# Shaping a minibinder against an Rrf2 family protein

The target belongs to the Rrf2 family of bacterial transcriptional regulators. Its binding site is a helical surface of nonpolar side chains interspersed with polar ones.

Target sequence: MGISSRFTVGVHMLTLLAIDRNSRCTSEWIAGSVNTNPVVIRRITGMLKRAGLVDVQAGKGGTTLARDLEEITLLDVYKAVEVVEEGHLFSFHENPNIECPVGANIQSVLEIVLIQSQEAMENVLANVTVQQLVTNLKSKIKE

Starting minibinder, 65 residues: SVERIAERLLRIAETLQQAYPDDEPFRRAIDALREALRQGASDEELERLAQIALREIRRLAAASQ

Predicted starting complex, target first:
Amino acid sequence: MGISSRFTVGVHMLTLLAIDRNSRCTSEWIAGSVNTNPVVIRRITGMLKRAGLVDVQAGKGGTTLARDLEEITLLDVYKAVEVVEEGHLFSFHENPNIECPVGANIQSVLEIVLIQSQEAMENVLANVTVQQLVTNLKSKIKE
Amino acid sequence: SVERIAERLLRIAETLQQAYPDDEPFRRAIDALREALRQGASDEELERLAQIALREIRRLAAASQ
């Protein structure tokens, strides 16, 4: 995923589709706006389609939003495009009450920090909609 | 390993940064953790920076309520 994460690209794509609802956005057009190549755009579009966030027209029809912007959260986008290594986090749940001596376990402390950080991040993303981002972008563009 | 966990924490923080691109203290925390990982910092330094990053993530999460 080069410099930009799949999440960043996915969010940017949905905001572009929301702003330019009157035209069918091709992978080449989106790639230019997001500053990445069309192959990456097509892959992420497939992930968003599988999650029910966009529709893809056969042939040269392009990509359109499948749901209202007020119904799409940043968490929806994150879950659609992010590959989470479930085994690592769920492995900690098999031994969640680690009451080990302090000196043994910088790794154990960081595992807890990681779990808490993931939960906090997901809670934030669940409360931000694509509509809110579009509204903020329009106020900054002043066009 | 500690380094791998810190790398995963960095990715979580970078994801959240997309929602708060202009928060300066958060940006500084992310930059410090990223630089420490690039330089091969000690486990203790990575833990210190990870705790700072978590503090900033929690601050932003509380503000979003």
């Amino acid at each position: 995923m080069g410099i930009s994460s799949r999440f960043t690209v996915g969010v940017h794509m949905l905001t572009l589709l929301a702003i330019d609802r009157n035209s069918r956005c091709t992978s080449e057009w989106i790639a230019g706006s997001v500053n990445t190549n069309p192959v990456v755009i097509r892959r992420i579009t497939g992930m968003l389609k599988r999650a029910g966030l966009v529709d893809v027209q056969a042939g040269k029809g392009g990509t359109t939003l499948a749901r209202d912007l007020e119904e799409i959260t940043l968490l929806d986008v994150y879950k659609a495009v992010e590959v989470v290594e479930e085994g690592h986090l769920f492995s900690f749940h098999e031994n969640p009450n680690i009451e080990c001596p302090v000196g043994a376990n910088i790794q154990s402390v960081l595992e807890i920090v990681l779990i808490q950080s993931q939960e906090a991040m997901e809670n934030v993303l669940a409360n931000v909609t694509v509509q809110q981002l579009v509204t903020n972008l329009k106020s900054k563009i002043k066009e | 390993s500690v380094e791998r966990i810190a790398e995963r924490l960095l990715r979580i923080a970078e994801t959240l940064q997309q929602a708060y691109p202009d928060d300066e203290p958060f940006r500084r925390a992310i930059d410090a953790l990223r630089e420490a990982l690039r330089q091969g910092a000690s486990d203790e330094e990575l833990e210190r920076l990870a705790q700072i990053a978590l503090r900033e993530i929690r601050r932003l999460a509380a503000a979003s309520q």

The binder meets the site mainly through helices 1 and 3. Helix 1 runs from target I106 and L110, past L114 and M121, toward F7 and T8, while helix 3 lies along target V109, V113 and Q116.

All structures and binding outcomes here come from evaluating modelled interfaces, not from measurement. Each round makes substitutions in the parent, the best design so far, and only an improvement replaces it.

## Round 1: I12→A + L54→Q

With I12→A + L54→Q, predicted binding is greatly reduced. In the parent, binder I12 rests against target L114, S117, Q118 and M121, and binder L54 against target V113, Q116 and S117. The variant cannot be placed reliably on the target. Shortening one nonpolar side chain and making the other polar probably weakens the central packing, though their effects cannot be separated.

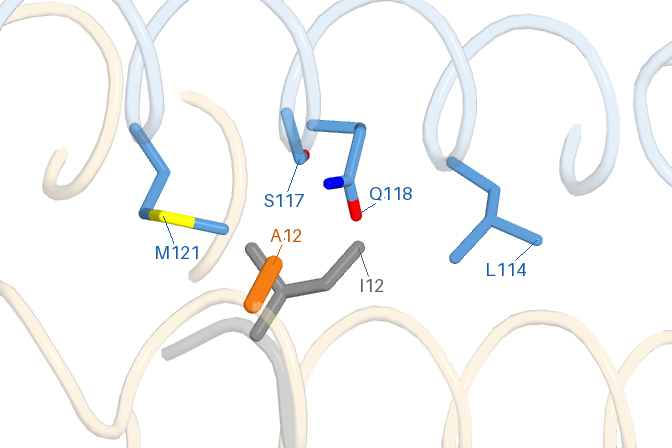
I12→A overlaid on the parent's pose, with the old side chain gray, the new one orange, and target L114, S117, Q118 and M121 blue. Dashes in these pictures mark polar contacts in a single prediction; only those that persist from model to model count as bonds in the text.

## Round 2: T15→I

T15→I gives a better predicted binder. Threonine on helix 1 meets target F7 and Y78; isoleucine keeps these and adds I3, S4, M121 and L125. Trading a hydroxyl for more hydrocarbon plausibly suits this largely nonpolar pocket. Binder E14 also gains a hydrogen bond to target S4, while binder R8 leaves target H88. I15 is carried forward.

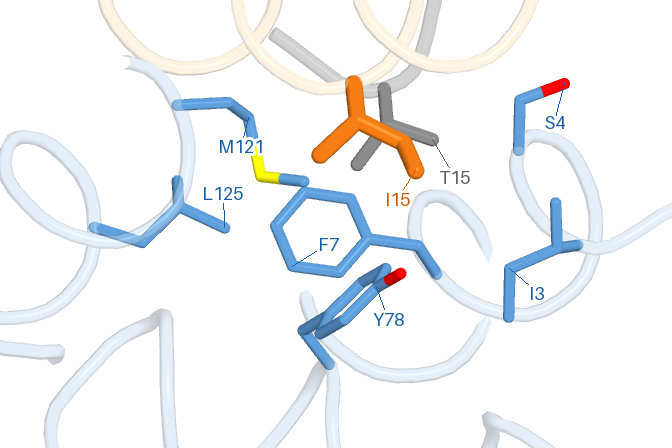
T15→I among target I3, S4, F7, Y78, M121 and L125.

## Round 3: V2→I + R11→F + D43→Q + Q51→L

The modelled interface deteriorates sharply with V2→I + R11→F + D43→Q + Q51→L. Binder F11 reaches beyond target I3 to S4 and Y78, and binder L51 stays marginal. However, binder I2 loses target I106 and Q107, and binder Q43 and E44 also withdraw from I106. Loosening at this end may outweigh the new aromatic contacts.

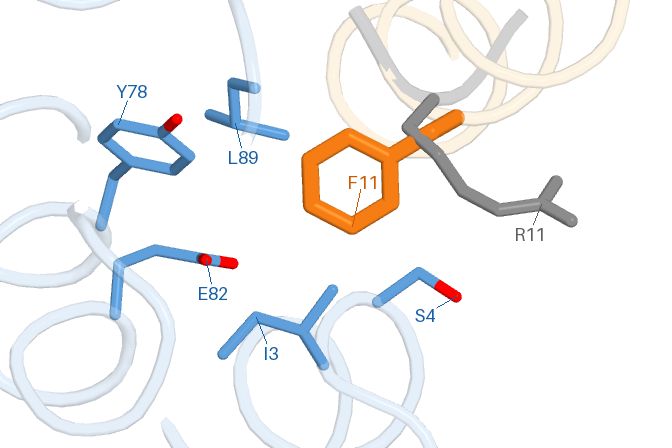
R11→F with target I3, S4, Y78, E82 and L89.

## Round 4: I12→L + Q18→E + L54→V + S64→L

I12→L + Q18→E + L54→V + S64→L makes a much poorer predicted binder. No dependable binding arrangement emerges, so contacts cannot identify the cause. The substitutions reshape central binder residues 12 and 54, put a charge where Q18 hydrogen-bonds to target T8, and enlarge peripheral residue 64.

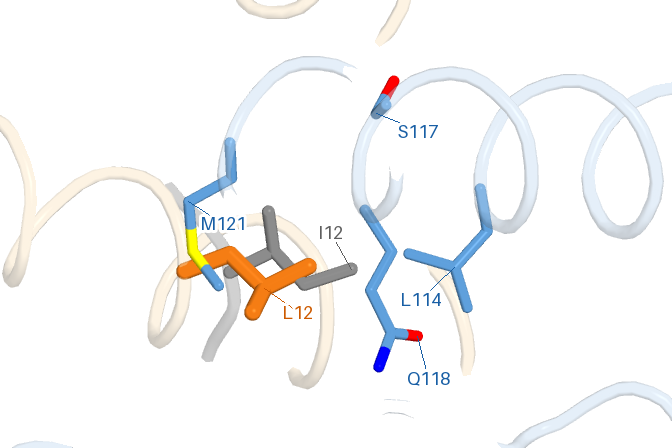
I12→L beside target L114, S117, Q118 and M121.

## Round 5: V2→W

Predicted binding falls steeply with V2→W. Valine, at the start of helix 1, fits against target I106, Q107 and L110, whereas tryptophan retains only L110. Binder D43 and E44 lose target I106, and binder I5 loses target E111. The bulky ring seems to disturb the seating of both helices.

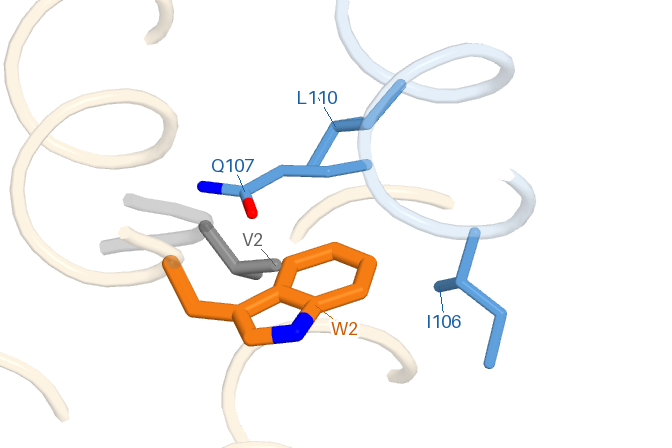
V2→W near target I106, Q107 and L110.

## Round 6: L16→F + E47→Q + A50→P + Q51→M

The variant L16→F + E47→Q + A50→P + Q51→M is a far poorer predicted binder. Binder F16 adds target A120 to M121 and V124, and binder P50 and M51 settle against target L110 and V113, respectively. Binder Q47, though, loses target V109, and helix 1 loses packing at target S4 and F7. Proline interrupts helical hydrogen bonding and may distort helix 3, but it is not tested alone.

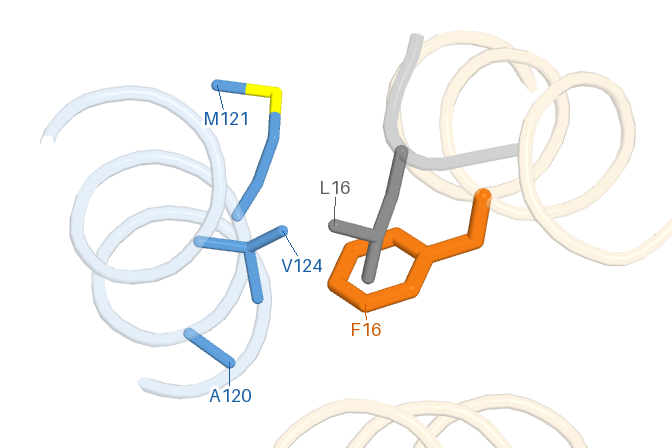
L16→F against target A120, M121 and V124.

## Round 7: L16→Y + D43→S

After L16→Y + D43→S, predicted binding is severely reduced. The parent's L16 lies on target M121 and V124, and its D43 on target I106; the variant's placement is uncertain. A tyrosine hydroxyl could be costly in that nonpolar patch, although the shorter serine may also contribute.

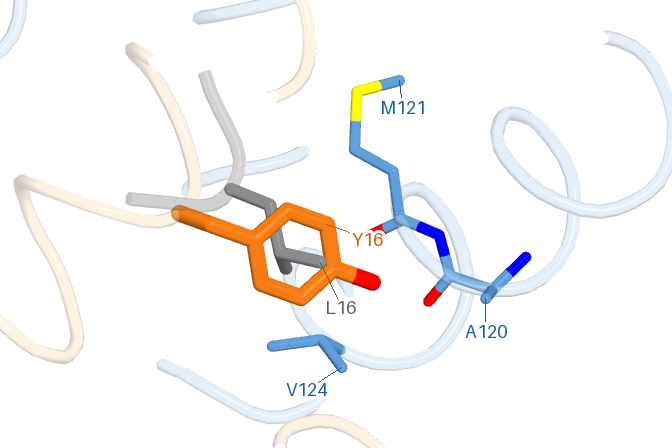
L16→Y with target A120, M121 and V124.

## Round 8: R58→Q

R58→Q reduces predicted binding. Arginine on helix 3 hydrogen-bonds to target Q116 and lies against it, while the shorter, neutral glutamine only grazes it. Binder E14 also loses its bond to target S4. These losses accompany the decline but do not establish its cause.

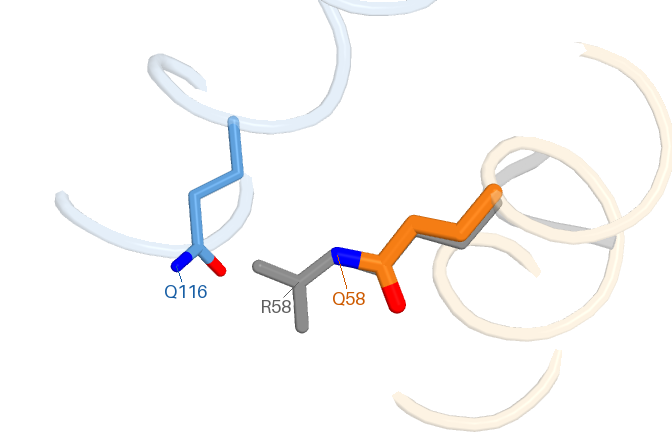
R58→Q beside target Q116.

## Round 9: E14→D + E44→Y

Predicted binding is essentially unchanged by E14→D + E44→Y. The shorter aspartate gives up the hydrogen bond to target S4, tyrosine only brushes target I106, and binder V2 loses I106 too. These contacts appear dispensable here. The parent is retained.

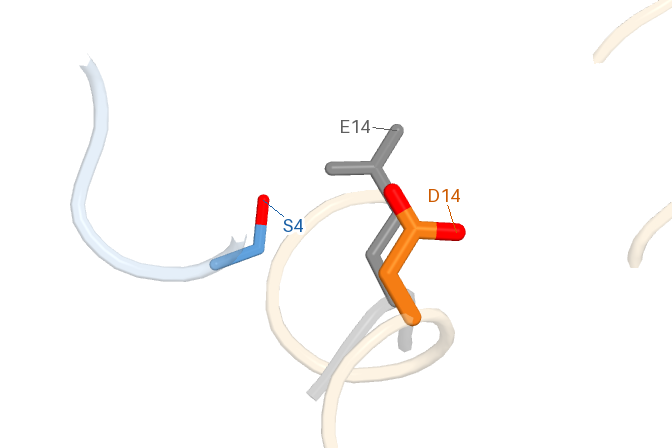
E14→D near target S4.

## Round 10: I12→L + I15→K + A50→V + I57→R

With I12→L + I15→K + A50→V + I57→R, the design is a much poorer predicted binder. It has no reliable bound position. Lysine would bring a charge into the pocket where binder I15 meets target F7, Y78 and L125, a likely penalty. The substitutions at central position 12 and at the lightly engaged positions 50 and 57 may share responsibility.

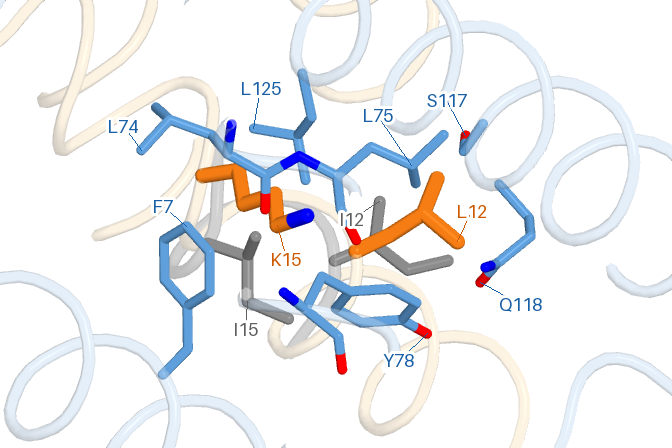
I15→K + I12→L overlaid on the parent's pose, with target F7, L74, L75, Y78, S117, Q118 and L125.

## Round 11: R58→N

R58→N leaves predicted binding about the same. Asparagine loses the hydrogen bond to target Q116 and merely skims target A120. That bond therefore seems unnecessary, and its loss alone cannot explain round 8. The parent keeps R58.

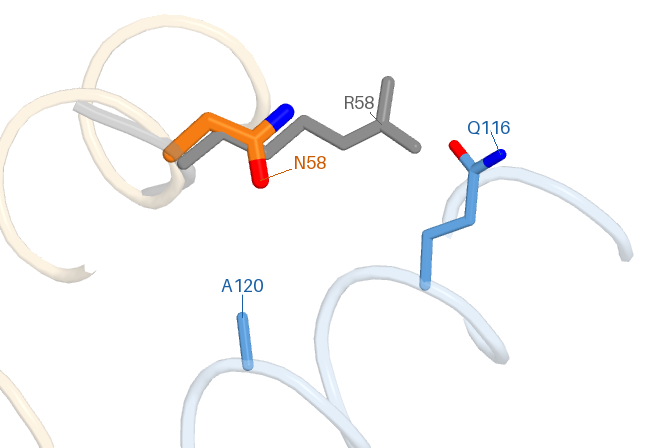
R58→N with target Q116 and A120.

## Round 12: R11→D + Q18→F

The modelled interface improves with R11→D + Q18→F. Binder residue 11 touches target I3 both before and after its charge reversal. Binder F18 gives up glutamine's hydrogen bond to target T8, but still lies against F7 and T8 and extends to V11, H12 and L133. Broader coverage by the ring is a plausible explanation, though neither substitution is isolated. Both enter the parent.

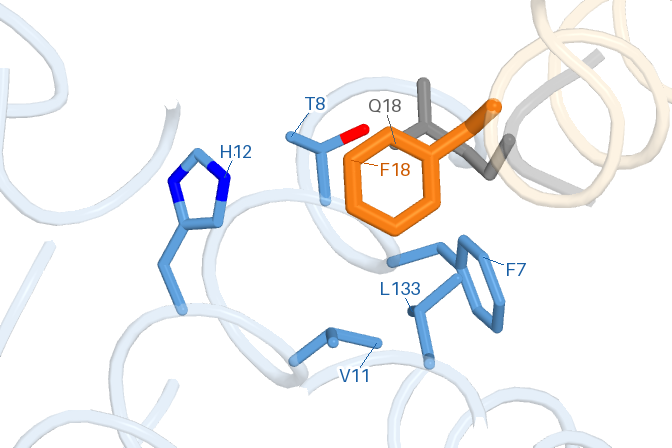
Q18→F among target F7, T8, V11, H12 and L133.

## Round 13: E14→D

On its own, E14→D makes little difference to predicted binding. As in round 9, the hydrogen bond to target S4 disappears and binder V2 leaves target I106, again suggesting that neither contact is essential. The substitution is not adopted in this round.

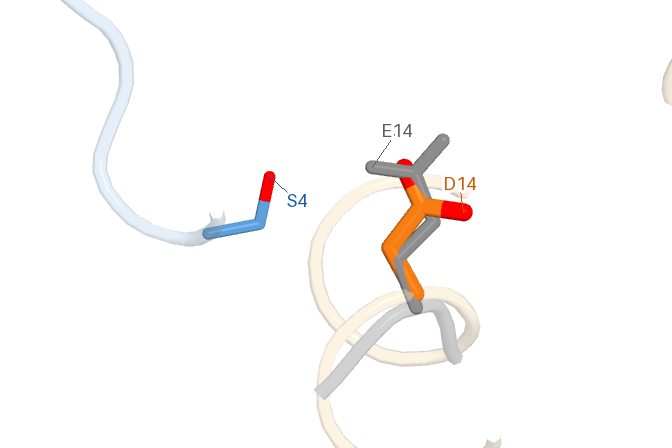
E14→D beside target S4.

## Round 14: R8→I + F18→M

R8→I + F18→M yields a poorer predicted binder. Binder I8 adds target L89 and F90 while keeping L114, and binder D11 gains a hydrogen bond to target S4. Binder M18, however, loses target H12 and L133. Flexible methionine may cover this patch less well than a ring, although removing the arginine could also matter.

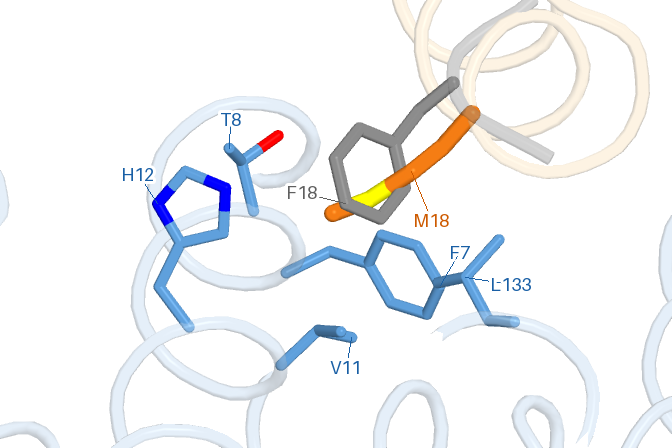
F18→M with target F7, T8, V11, H12 and L133.

## Round 15: E14→D + A19→V + R58→Q + A61→S

Predicted binding is improved by E14→D + A19→V + R58→Q + A61→S. Binder S61 keeps alanine's contact with target A120 and now hydrogen-bonds to that residue's backbone. It also bonds to target N123 through its own side chain and backbone. Binder V19 rests on target L74, which alanine scarcely reaches, and binder I57 and S64 engage target S117 and V124, respectively.

Binder D14 and Q58 give up the bonds to target S4 and Q116. Alone in earlier rounds, these substitutions are neutral and unfavorable, respectively, so the gain probably comes from V19, S61 or both. All four are carried forward.

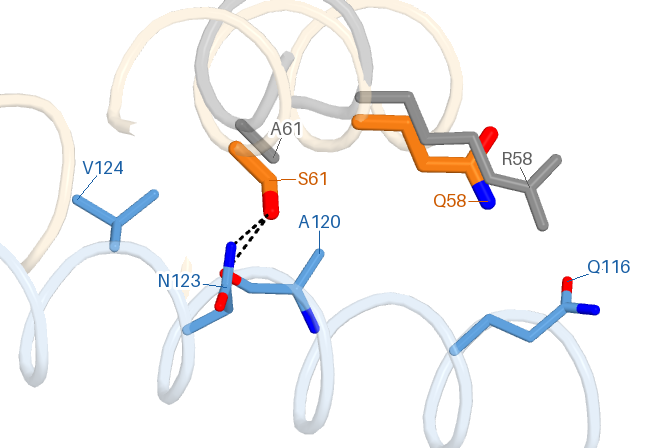
A61→S + R58→Q alongside target Q116, A120, N123 and V124.

## Round 16: R4→Q

With R4→Q, predicted binding holds roughly steady. Neither side chain at this helix 1 position makes lasting contact with the target, which fits the outcome. The parent stays.

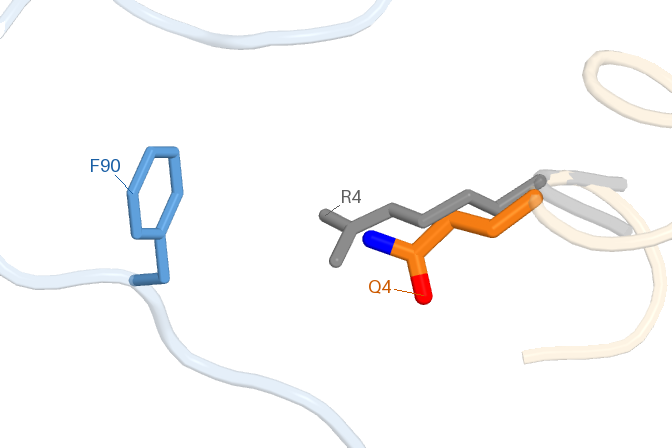
R4→Q with target F90.

## Round 17: I12→F

I12→F produces a comparable predicted binder. Phenylalanine keeps target S117, Q118 and M121 and adds L114, while binder I57 gains target A120. The site apparently accommodates a ring without benefiting from the extra contact, and I12 remains.

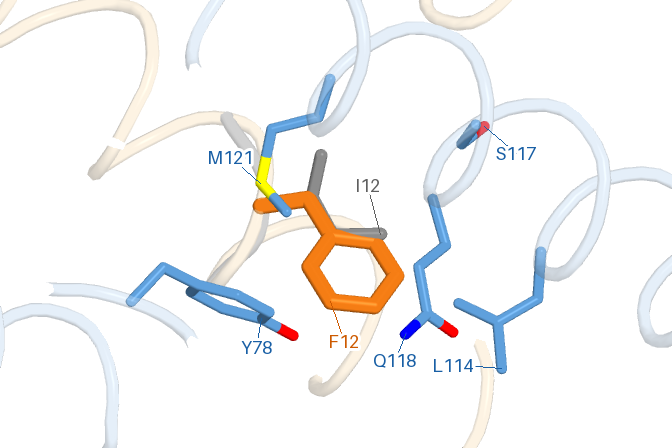
I12→F among target Y78, L114, S117, Q118 and M121.

## The final design

The best design is the product of round 15, a far better predicted binder than the start. It carries R11→D + E14→D + T15→I + Q18→F + A19→V + R58→Q + A61→S.

Final sequence: SVERIAERLLDIADILQFVYPDDEPFRRAIDALREALRQGASDEELERLAQIALREIQRLSAASQ

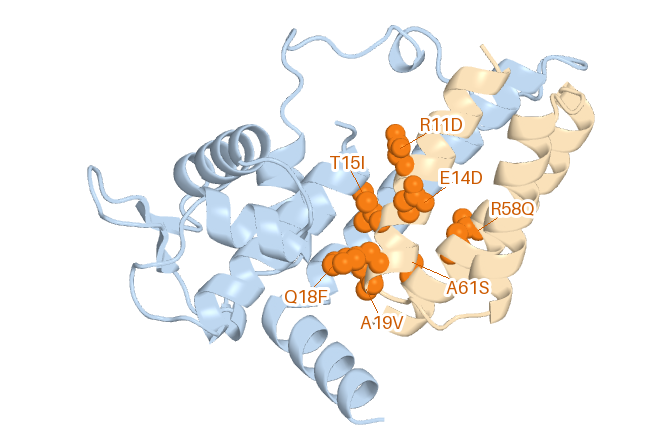
The final complex, with the target pale blue, the binder pale orange, and side chains that differ from the start as orange spheres.

## What this target wants from a binder

The predictions favor a continuous nonpolar face on binder helix 1. The clearest evidence is for isoleucine at 15, against target F7, Y78, M121 and L125. Grouped substitutions also support phenylalanine at 18, reaching target V11 and L133, and valine at 19, on target L74. Position 12 accepts isoleucine or phenylalanine, and binder V2, I5 and L16 complete the face.

On helix 3, the favored design keeps L54 against target V113 and places a small hydrogen-bonding serine at 61, beside target A120 and N123. Binder positions 4 and 14 tolerate the polar replacements tried, while position 58 gives mixed results.

The predictions argue against a bulky ring at binder position 2. With less certainty, because these substitutions come in groups, they also discourage a charge at 15, aromatic residues at 16, proline within helix 3, and changing I12 and L54 together.